Researcher: The binder covers a helix of the target, a polymerase nucleotidyl transferase domain-containing protein, along with the neighbouring strand and loops.

The target sequence is MRLKTSKRGIKEIEYLLPKIKQHMVDTYGGRLESVVLFGSFAKNNATSGSDIDIAIILKGDVNTSREIDRIIGFISDTGLEHDELISILPVSSDDIDNSAWPLYKSLREEGVAI

The starting minibinder, 65 residues long, is MIKFFFDPKNASYSEIYNALKYYKRSGPEDFLEALEILAEFSSSDERKRRIIELFAKFFIKAYLR

Modelled complex:
Amino acid sequence: MRLKTSKRGIKEIEYLLPKIKQHMVDTYGGRLESVVLFGSFAKNNATSGSDIDIAIILKGDVNTSREIDRIIGFISDTGLEHDELISILPVSSDDIDNSAWPLYKSLREEGVAI
Amino acid sequence: MIKFFFDPKNASYSEIYNALKYYKRSGPEDFLEALEILAEFSSSDERKRRIIELFAKFFIKAYLR
């Protein structure tokens, strides 16, 4: 890997966050409970190879594959335009409050609502 | 050797996306092979091609610049 080791954080990608948020609002309407930045960008510890990790918190049952299929056009087009890999985690609101999985713990403790 | 838990001829968008996220971390040889296989079977689907193009750009940045 030939990436520079300098750290990246929220500041470098914050210009994209309103676009990401707006797309999710447009797609999900009232079903959308929140959009949360997590992972290395939320911790200001990203590198040039890091994904922008976004959780979308949705009311009701969540089928991860279906929700990814619904938004993948936006993810791929935006990623190509801005040279960023946007990584989406669809999560039911019940799961984010109750799960002991390390990923969901990271969302609760380190996530930044956008 | 690349292994997909789906048929690449009939892959969904999420299957392609998740496989490429996985292989992005597997080193250059496996990542490139995954890109090549999925590109071969996705040539007629513009959305699949754009997903693959996104990951191919990251391969180039990581290993070929």

How do they meet?

Modeller: The binder's first and third helices lie against target Ile68, Ile72, Leu80 and Leu85, with the acidic Asp51, Asp77 and Asp83 around them. Every structure and binding outcome here is computed, not measured. Each round is compared with the reference, the best design so far.

Researcher: What do p.Asn18Tyr, p.Leu54His and p.Phe58Tyr do together?

Modeller: In the binder's first helix, Asn18 grazes target Ile68. In the third, Leu54 rests on target Gly79, Leu80 and Leu85, and Phe58 on Glu84 and Leu85. The variant ranks far lower and has no reliable pose. A polar histidine may suit that greasy patch poorly, but any of the three could be responsible.

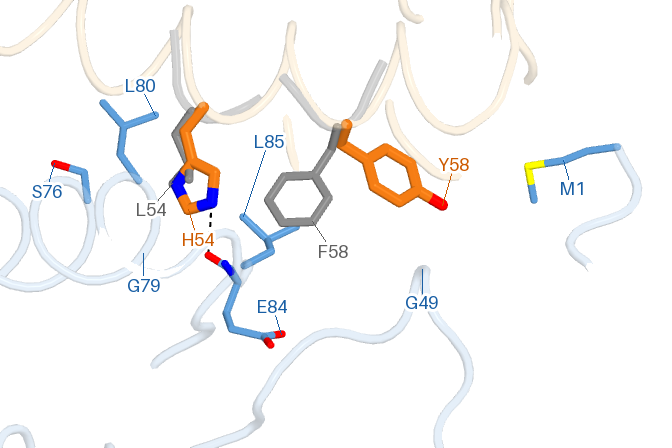
The substitutions p.Leu54His and p.Phe58Tyr, with old side chains gray, new ones orange and target residues, including Gly79, Leu80, Glu84 and Leu85, blue. Only one of the repeated predictions is pictured each time, with dashes for its possible hydrogen bonds; some don't hold up in repeat predictions, and the text doesn't count them.

Researcher: What about p.Lys21Gln with p.Arg50Lys?

Modeller: Binder Lys21 hydrogen-bonds to target Ser87, while Arg50 forms a salt bridge with target Asp77 and leans on Leu80. The pair is predicted to bind better and becomes the reference. Both new residues keep those contacts. Elsewhere, binder Arg47 gains a bridge to target Asp77, Phe58 shifts from target Glu84 to Gly49 and Ser50, and Lys24 loses a hydrogen bond to target Gly49. The benefit may come from this resettling.

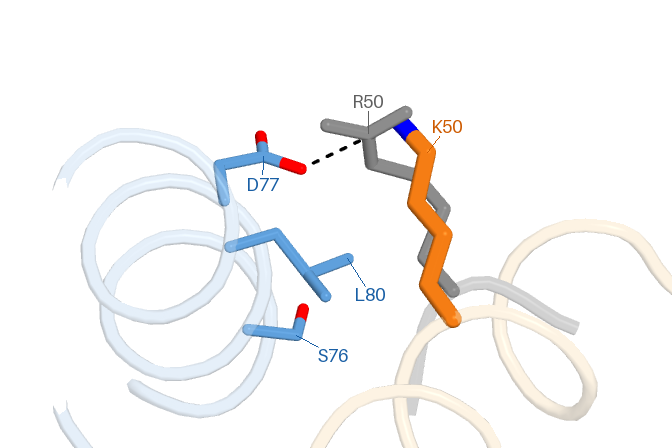
The substitution p.Arg50Lys beside target Ser76, Asp77 and Leu80.

Researcher: And p.Lys57Arg, in the third helix?

Modeller: Binder Lys57 only brushes target Leu80 and Asp83. Arginine comes out ahead in the prediction and is carried forward. It lies against target Leu80, hydrogen-bonds to its backbone and pairs with Asp83, which binder Lys61 now bridges too. Arginine's longer reach and broad, charged tip probably let it engage both residues.

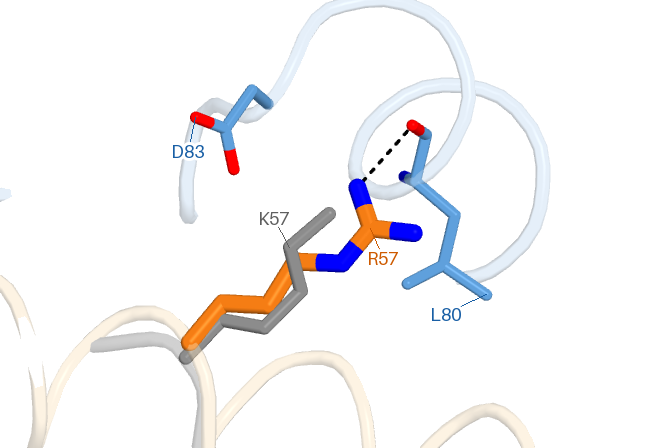
The substitution p.Lys57Arg with target Leu80 and Asp83.

Researcher: How do p.Asn18Leu and p.Leu54Met fare?

Modeller: Binder Asn18 is just within reach of target Ser65 and Ile68, and Leu54 covers target Gly79, Leu80 and Leu85. The combination is expected to reduce affinity sharply. No dependable pose emerges, so contacts cannot explain the loss or pin it on either substitution.

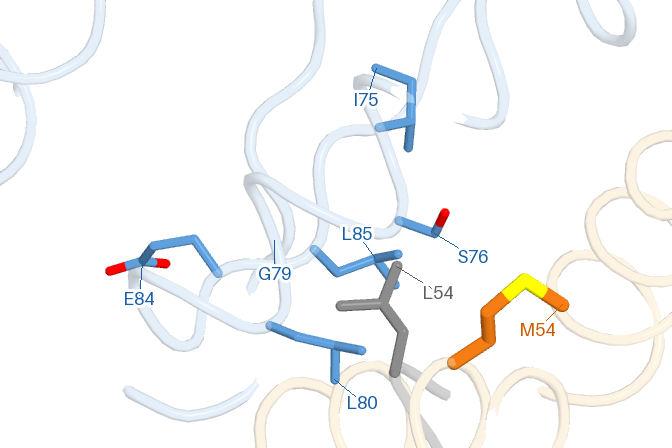
The substitution p.Leu54Met, laid onto the reference pose, near target Ile75, Gly79, Leu80 and Leu85.

Researcher: What happens with p.Phe58His alone?

Modeller: Binder Phe58 lies across target Gly49, Ser50, Asp51 and Leu85. The variant ranks about level, so the reference stands. Histidine keeps all but the Asp51 contact and adds a hydrogen bond to the Gly49 backbone. This partly polar loop seems to accept either ring.

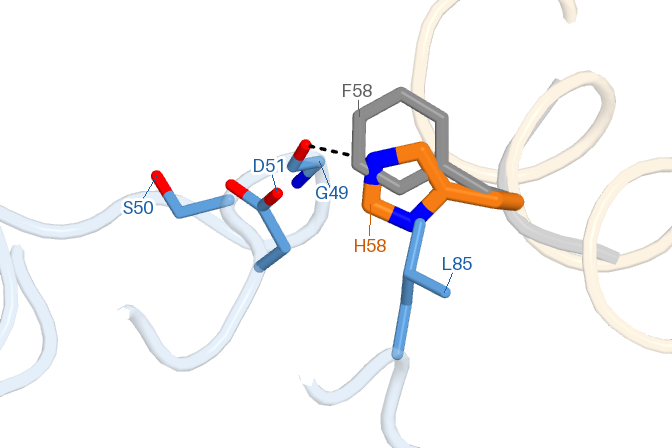
The substitution p.Phe58His against target Gly49, Ser50, Asp51 and Leu85.

Researcher: What of p.Glu53Tyr plus p.Leu54Phe?

Modeller: Both binder residues touch target Leu80, and Leu54 also meets Gly79 and Leu85. This design falls far behind in the prediction, with no trustworthy pose. Two adjacent aromatic rings may crowd the target helix, though this round cannot separate them.

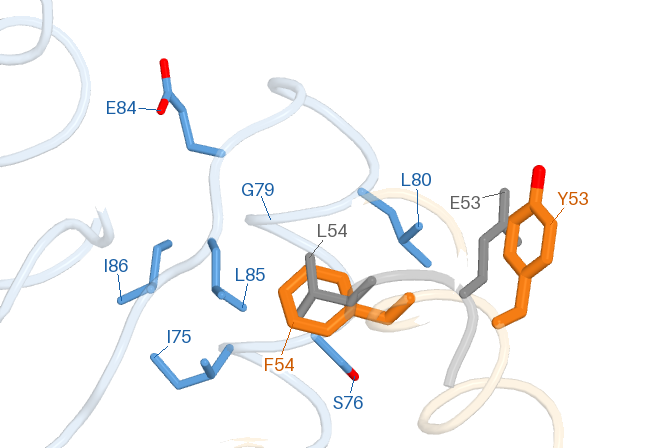
The substitutions p.Leu54Phe and p.Glu53Tyr near target Gly79, Leu80 and Leu85.

Researcher: How does p.Phe55Leu compare?

Modeller: Binder Phe55 sits against target Leu85. With leucine, the design is predicted to bind far worse. The Leu85 contact survives and binder Leu54 reaches target Ile75, but binder Tyr17 loses its hydrogen bond to the target's Ile88 backbone and Lys24 comes off Leu85. Since both losses are in the first helix, the larger ring may help hold that helix in place.

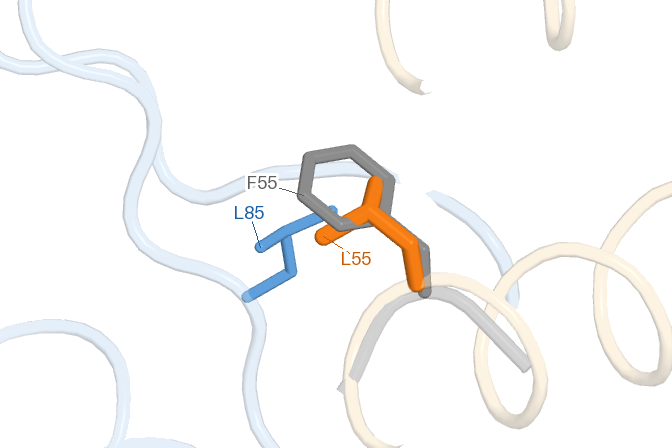
The substitution p.Phe55Leu next to target Leu85.

Researcher: What follows from p.Arg25Asp and p.Arg47His?

Modeller: Binder Arg25 hardly meets target Asp51, whereas Arg47 touches target Gly73, hydrogen-bonds to Ser76 and bridges to Asp77. The pair ranks much lower. Neither new residue holds a lasting contact with the target. Losing the arginine's bonds and placing an acid near target Asp51 could each contribute.

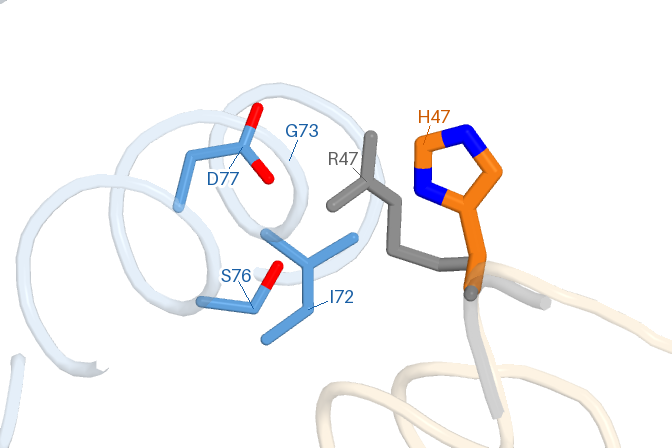
The substitution p.Arg47His by target Ile72, Gly73, Ser76 and Asp77.

Researcher: And p.Lys24Arg with p.Arg47Glu?

Modeller: Binder Lys24 bridges to target Asp51 and lies on Leu85, and Arg47 engages target Gly73, Ser76 and Asp77. These substitutions are expected to reduce affinity. Arg24 keeps the lysine's contacts. Glu47 still bonds to target Ser76 but brings a negative charge close to Asp77, making repulsion the likelier cause.

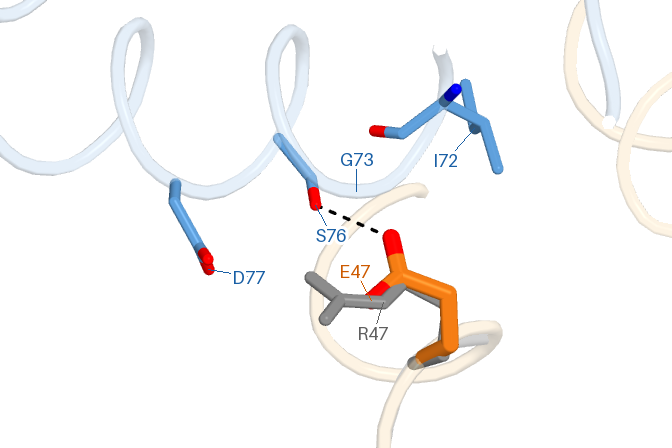
The substitution p.Arg47Glu facing target Gly73, Ser76 and Asp77.

Researcher: What does p.Leu54Phe do by itself?

Modeller: It replaces the binder leucine on target Gly79, Leu80 and Leu85. The design ranks far below the reference and lacks a credible pose. This substitution alone is therefore enough for the loss, probably because a rigid ring does not fit the space.

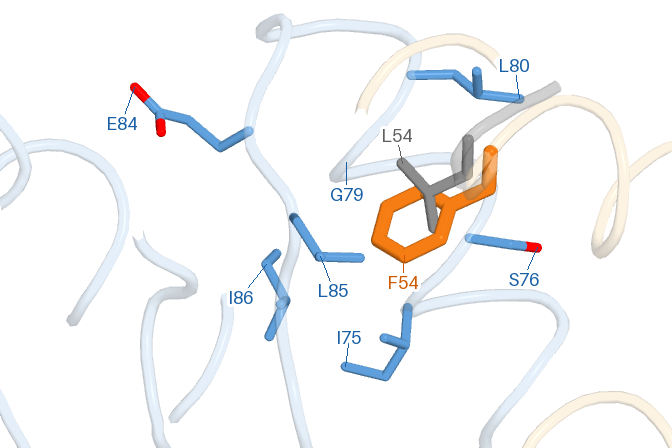
The substitution p.Leu54Phe among target Ile75, Gly79, Leu80 and Leu85.

Researcher: How about p.Arg47Leu, p.Lys50Arg and p.Leu54Met?

Modeller: Binder Arg47 contacts target Gly73, Ser76 and Asp77; Lys50 contacts Asp77 and Leu80; and Leu54 contacts Gly79, Leu80 and Leu85. Predicted binding is essentially unchanged, and the reference stays. Leu47 retains only target Gly73, but Arg50 maintains a bridge to Asp77, and Met54 spreads over Ile75, Ser76, Leu80 and Leu85. Binder Arg57 and Lys61 lose their bridges to target Asp83. Gains and losses may cancel, and flexible methionine is evidently tolerated in this setting.

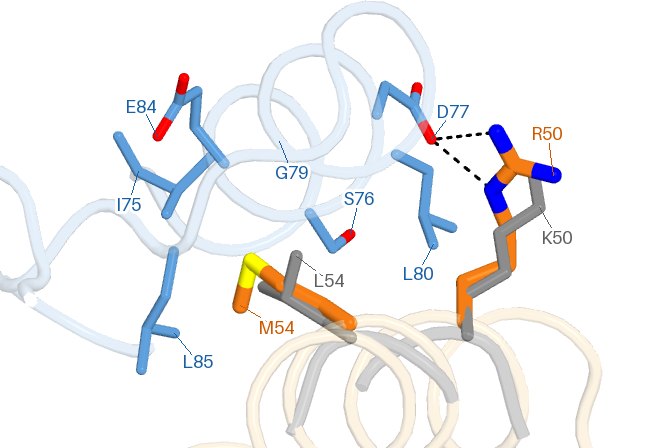
The substitutions p.Leu54Met and p.Lys50Arg with target Ile75, Asp77, Leu80 and Leu85.

Researcher: What comes of p.Asn18Leu, p.Glu53Leu and p.Ala62Lys?

Modeller: Binder Asn18 skims target Ser65 and Ile68, Glu53 rests on target Leu80, and Ala62 scarcely reaches target Gly49. The trio ranks higher and becomes the reference. Leu18 settles on target Thr64, Leu53 keeps the Leu80 contact, and Lys62 remains marginal. Added nonpolar contact and a more positive charge against an acidic surface could both help, but no substitution can take sole credit. Leu18 and Met54 have now each been tolerated apart, so their joint loss seems to depend on context.

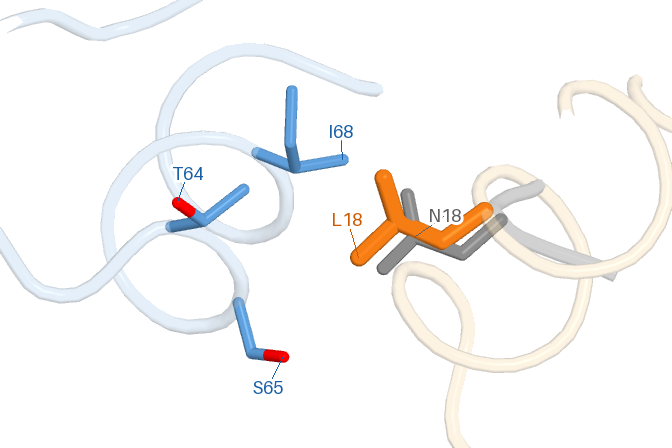
The substitution p.Asn18Leu near target Thr64, Ser65 and Ile68.

Researcher: What about p.Tyr17Trp, p.Phe55Ile and p.Lys61Leu?

Modeller: Binder Tyr17 nestles against target Ile68, Ile72 and Ile75 and hydrogen-bonds to the backbone of Ile86 and Ile88. Binder Phe55 touches target Leu85, and Lys61 holds target Asp83 by a salt bridge and a backbone hydrogen bond. The variant comes out far behind in the prediction. Trp17 touches more residues but loses both hydrogen bonds, Ile55 stays on target Leu85, and Leu61 leaves Asp83 for Ser48. Binder Arg57 also lets go of target Leu80. The missing polar bonds may matter, as may again losing the ring at binder position 55.

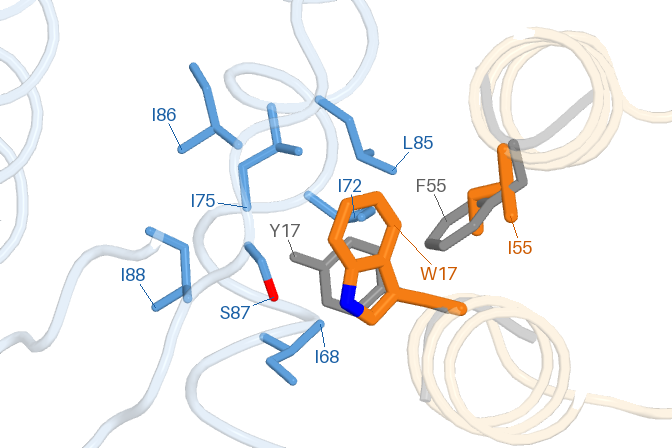
The substitutions p.Tyr17Trp and p.Phe55Ile with target Ile68, Ile72, Ile75, Leu85, Ile86 and Ile88.

Researcher: And p.Arg47Thr with p.Lys50Leu?

Modeller: Both binder residues bridge to target Asp77. Arg47 also meets target Gly73 and Ser76, and Lys50 meets Leu80. The pair is predicted to bind much worse. Thr47 has no stable contact, Leu50 keeps only target Leu80, and binder Lys61 loses its bridge to target Asp83. Unlike the Leu47 design, this one leaves Asp77 with neither positive partner, a plausible cause.

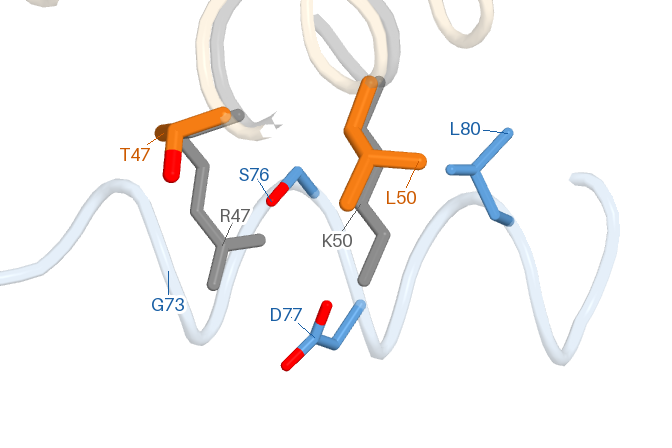
The substitutions p.Lys50Leu and p.Arg47Thr along target Gly73, Ser76, Asp77 and Leu80.

Researcher: What does p.Arg25Asn change?

Modeller: Binder Arg25 has no persistent contact with the target in this reference. The variant ranks about the same and is not carried forward. Asparagine makes no lasting contact either, so the positive charge here appears dispensable.

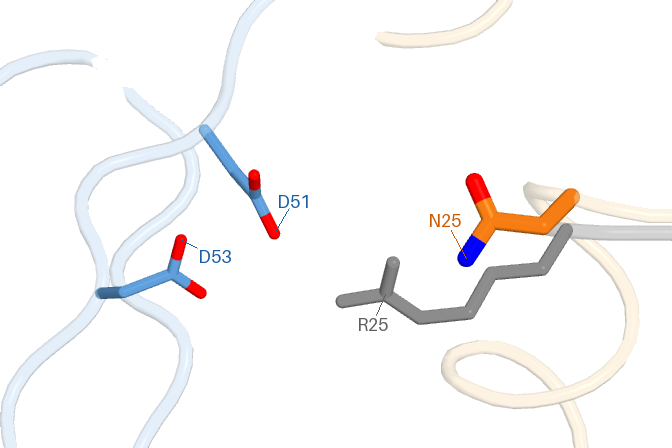
The substitution p.Arg25Asn near target Asp51 and Asp53.

Researcher: And p.Ser14Pro, in the first helix?

Modeller: Binder Ser14 touches target Ser65 and Ile68, and hydrogen-bonds to Asp69 and the Ser65 backbone. Proline comes out even in the prediction, leaving the reference in place. It loses the hydrogen bonds but sits against all three residues. Proline is often tolerated near the start of a helix, and its packing may offset the lost bonds.

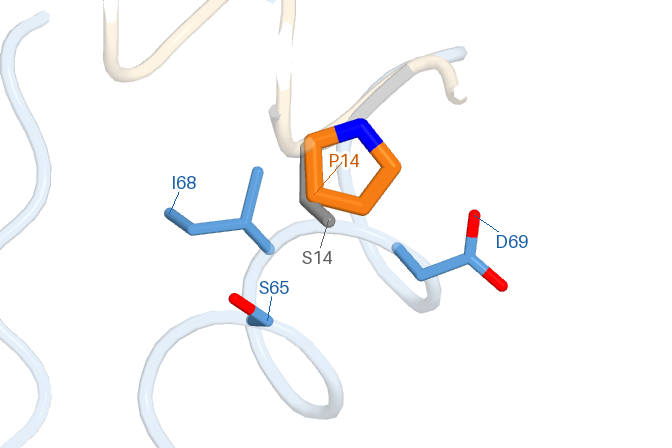
The substitution p.Ser14Pro against target Ser65, Ile68 and Asp69.

Researcher: Which design is best overall?

Modeller: The one carrying p.Asn18Leu, p.Lys21Gln, p.Arg50Lys, p.Glu53Leu, p.Lys57Arg and p.Ala62Lys. It ranks far higher than the start, with a confidently predicted interface.

Its sequence is MIKFFFDPKNASYSEIYLALQYYKRSGPEDFLEALEILAEFSSSDERKRKIILLFARFFIKKYLR

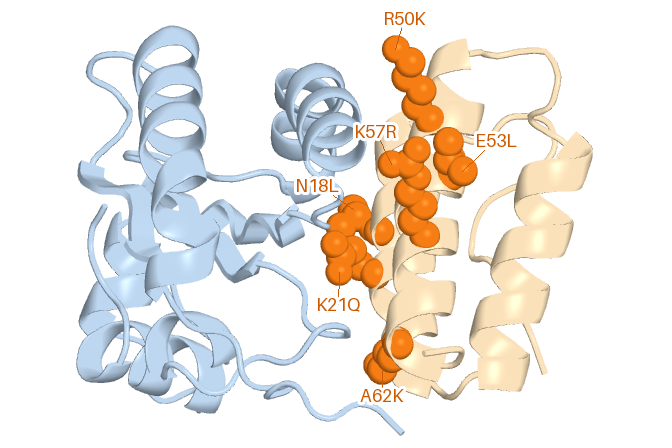
The whole final complex, with the target pale blue, the binder pale orange and side chains that differ from the start as orange spheres.

Researcher: So what does this target want from a binder?

Modeller: The predictions favor a closely fitted hydrophobic centre. Binder Tyr13, Tyr17 and Ile51 cover target Ile72, with Tyr17 also bonding to the strand's backbone. Binder position 54 suits leucine, or methionine in some settings, against target Leu80 and Leu85, and position 55 suits phenylalanine.

Around that centre, they favor positive side chains facing the target's acids: binder Lys24 at Asp51, Lys61 at Asp83, and at least one of positions 47 and 50 at Asp77. Arginine is preferred to lysine at binder position 57. Leu18, Gln21 and Leu53 belong to the best design, though none is tested alone, while binder positions 14, 25 and 58 allow some variation.

The predictions argue against a ring at binder position 54 and a smaller aliphatic residue at 55. Less firmly, because the evidence comes from combined substitutions, they also discourage giving up the hydrogen bonds of binder Tyr17, placing an acid opposite target Asp77, or leaving that aspartate without a positive partner.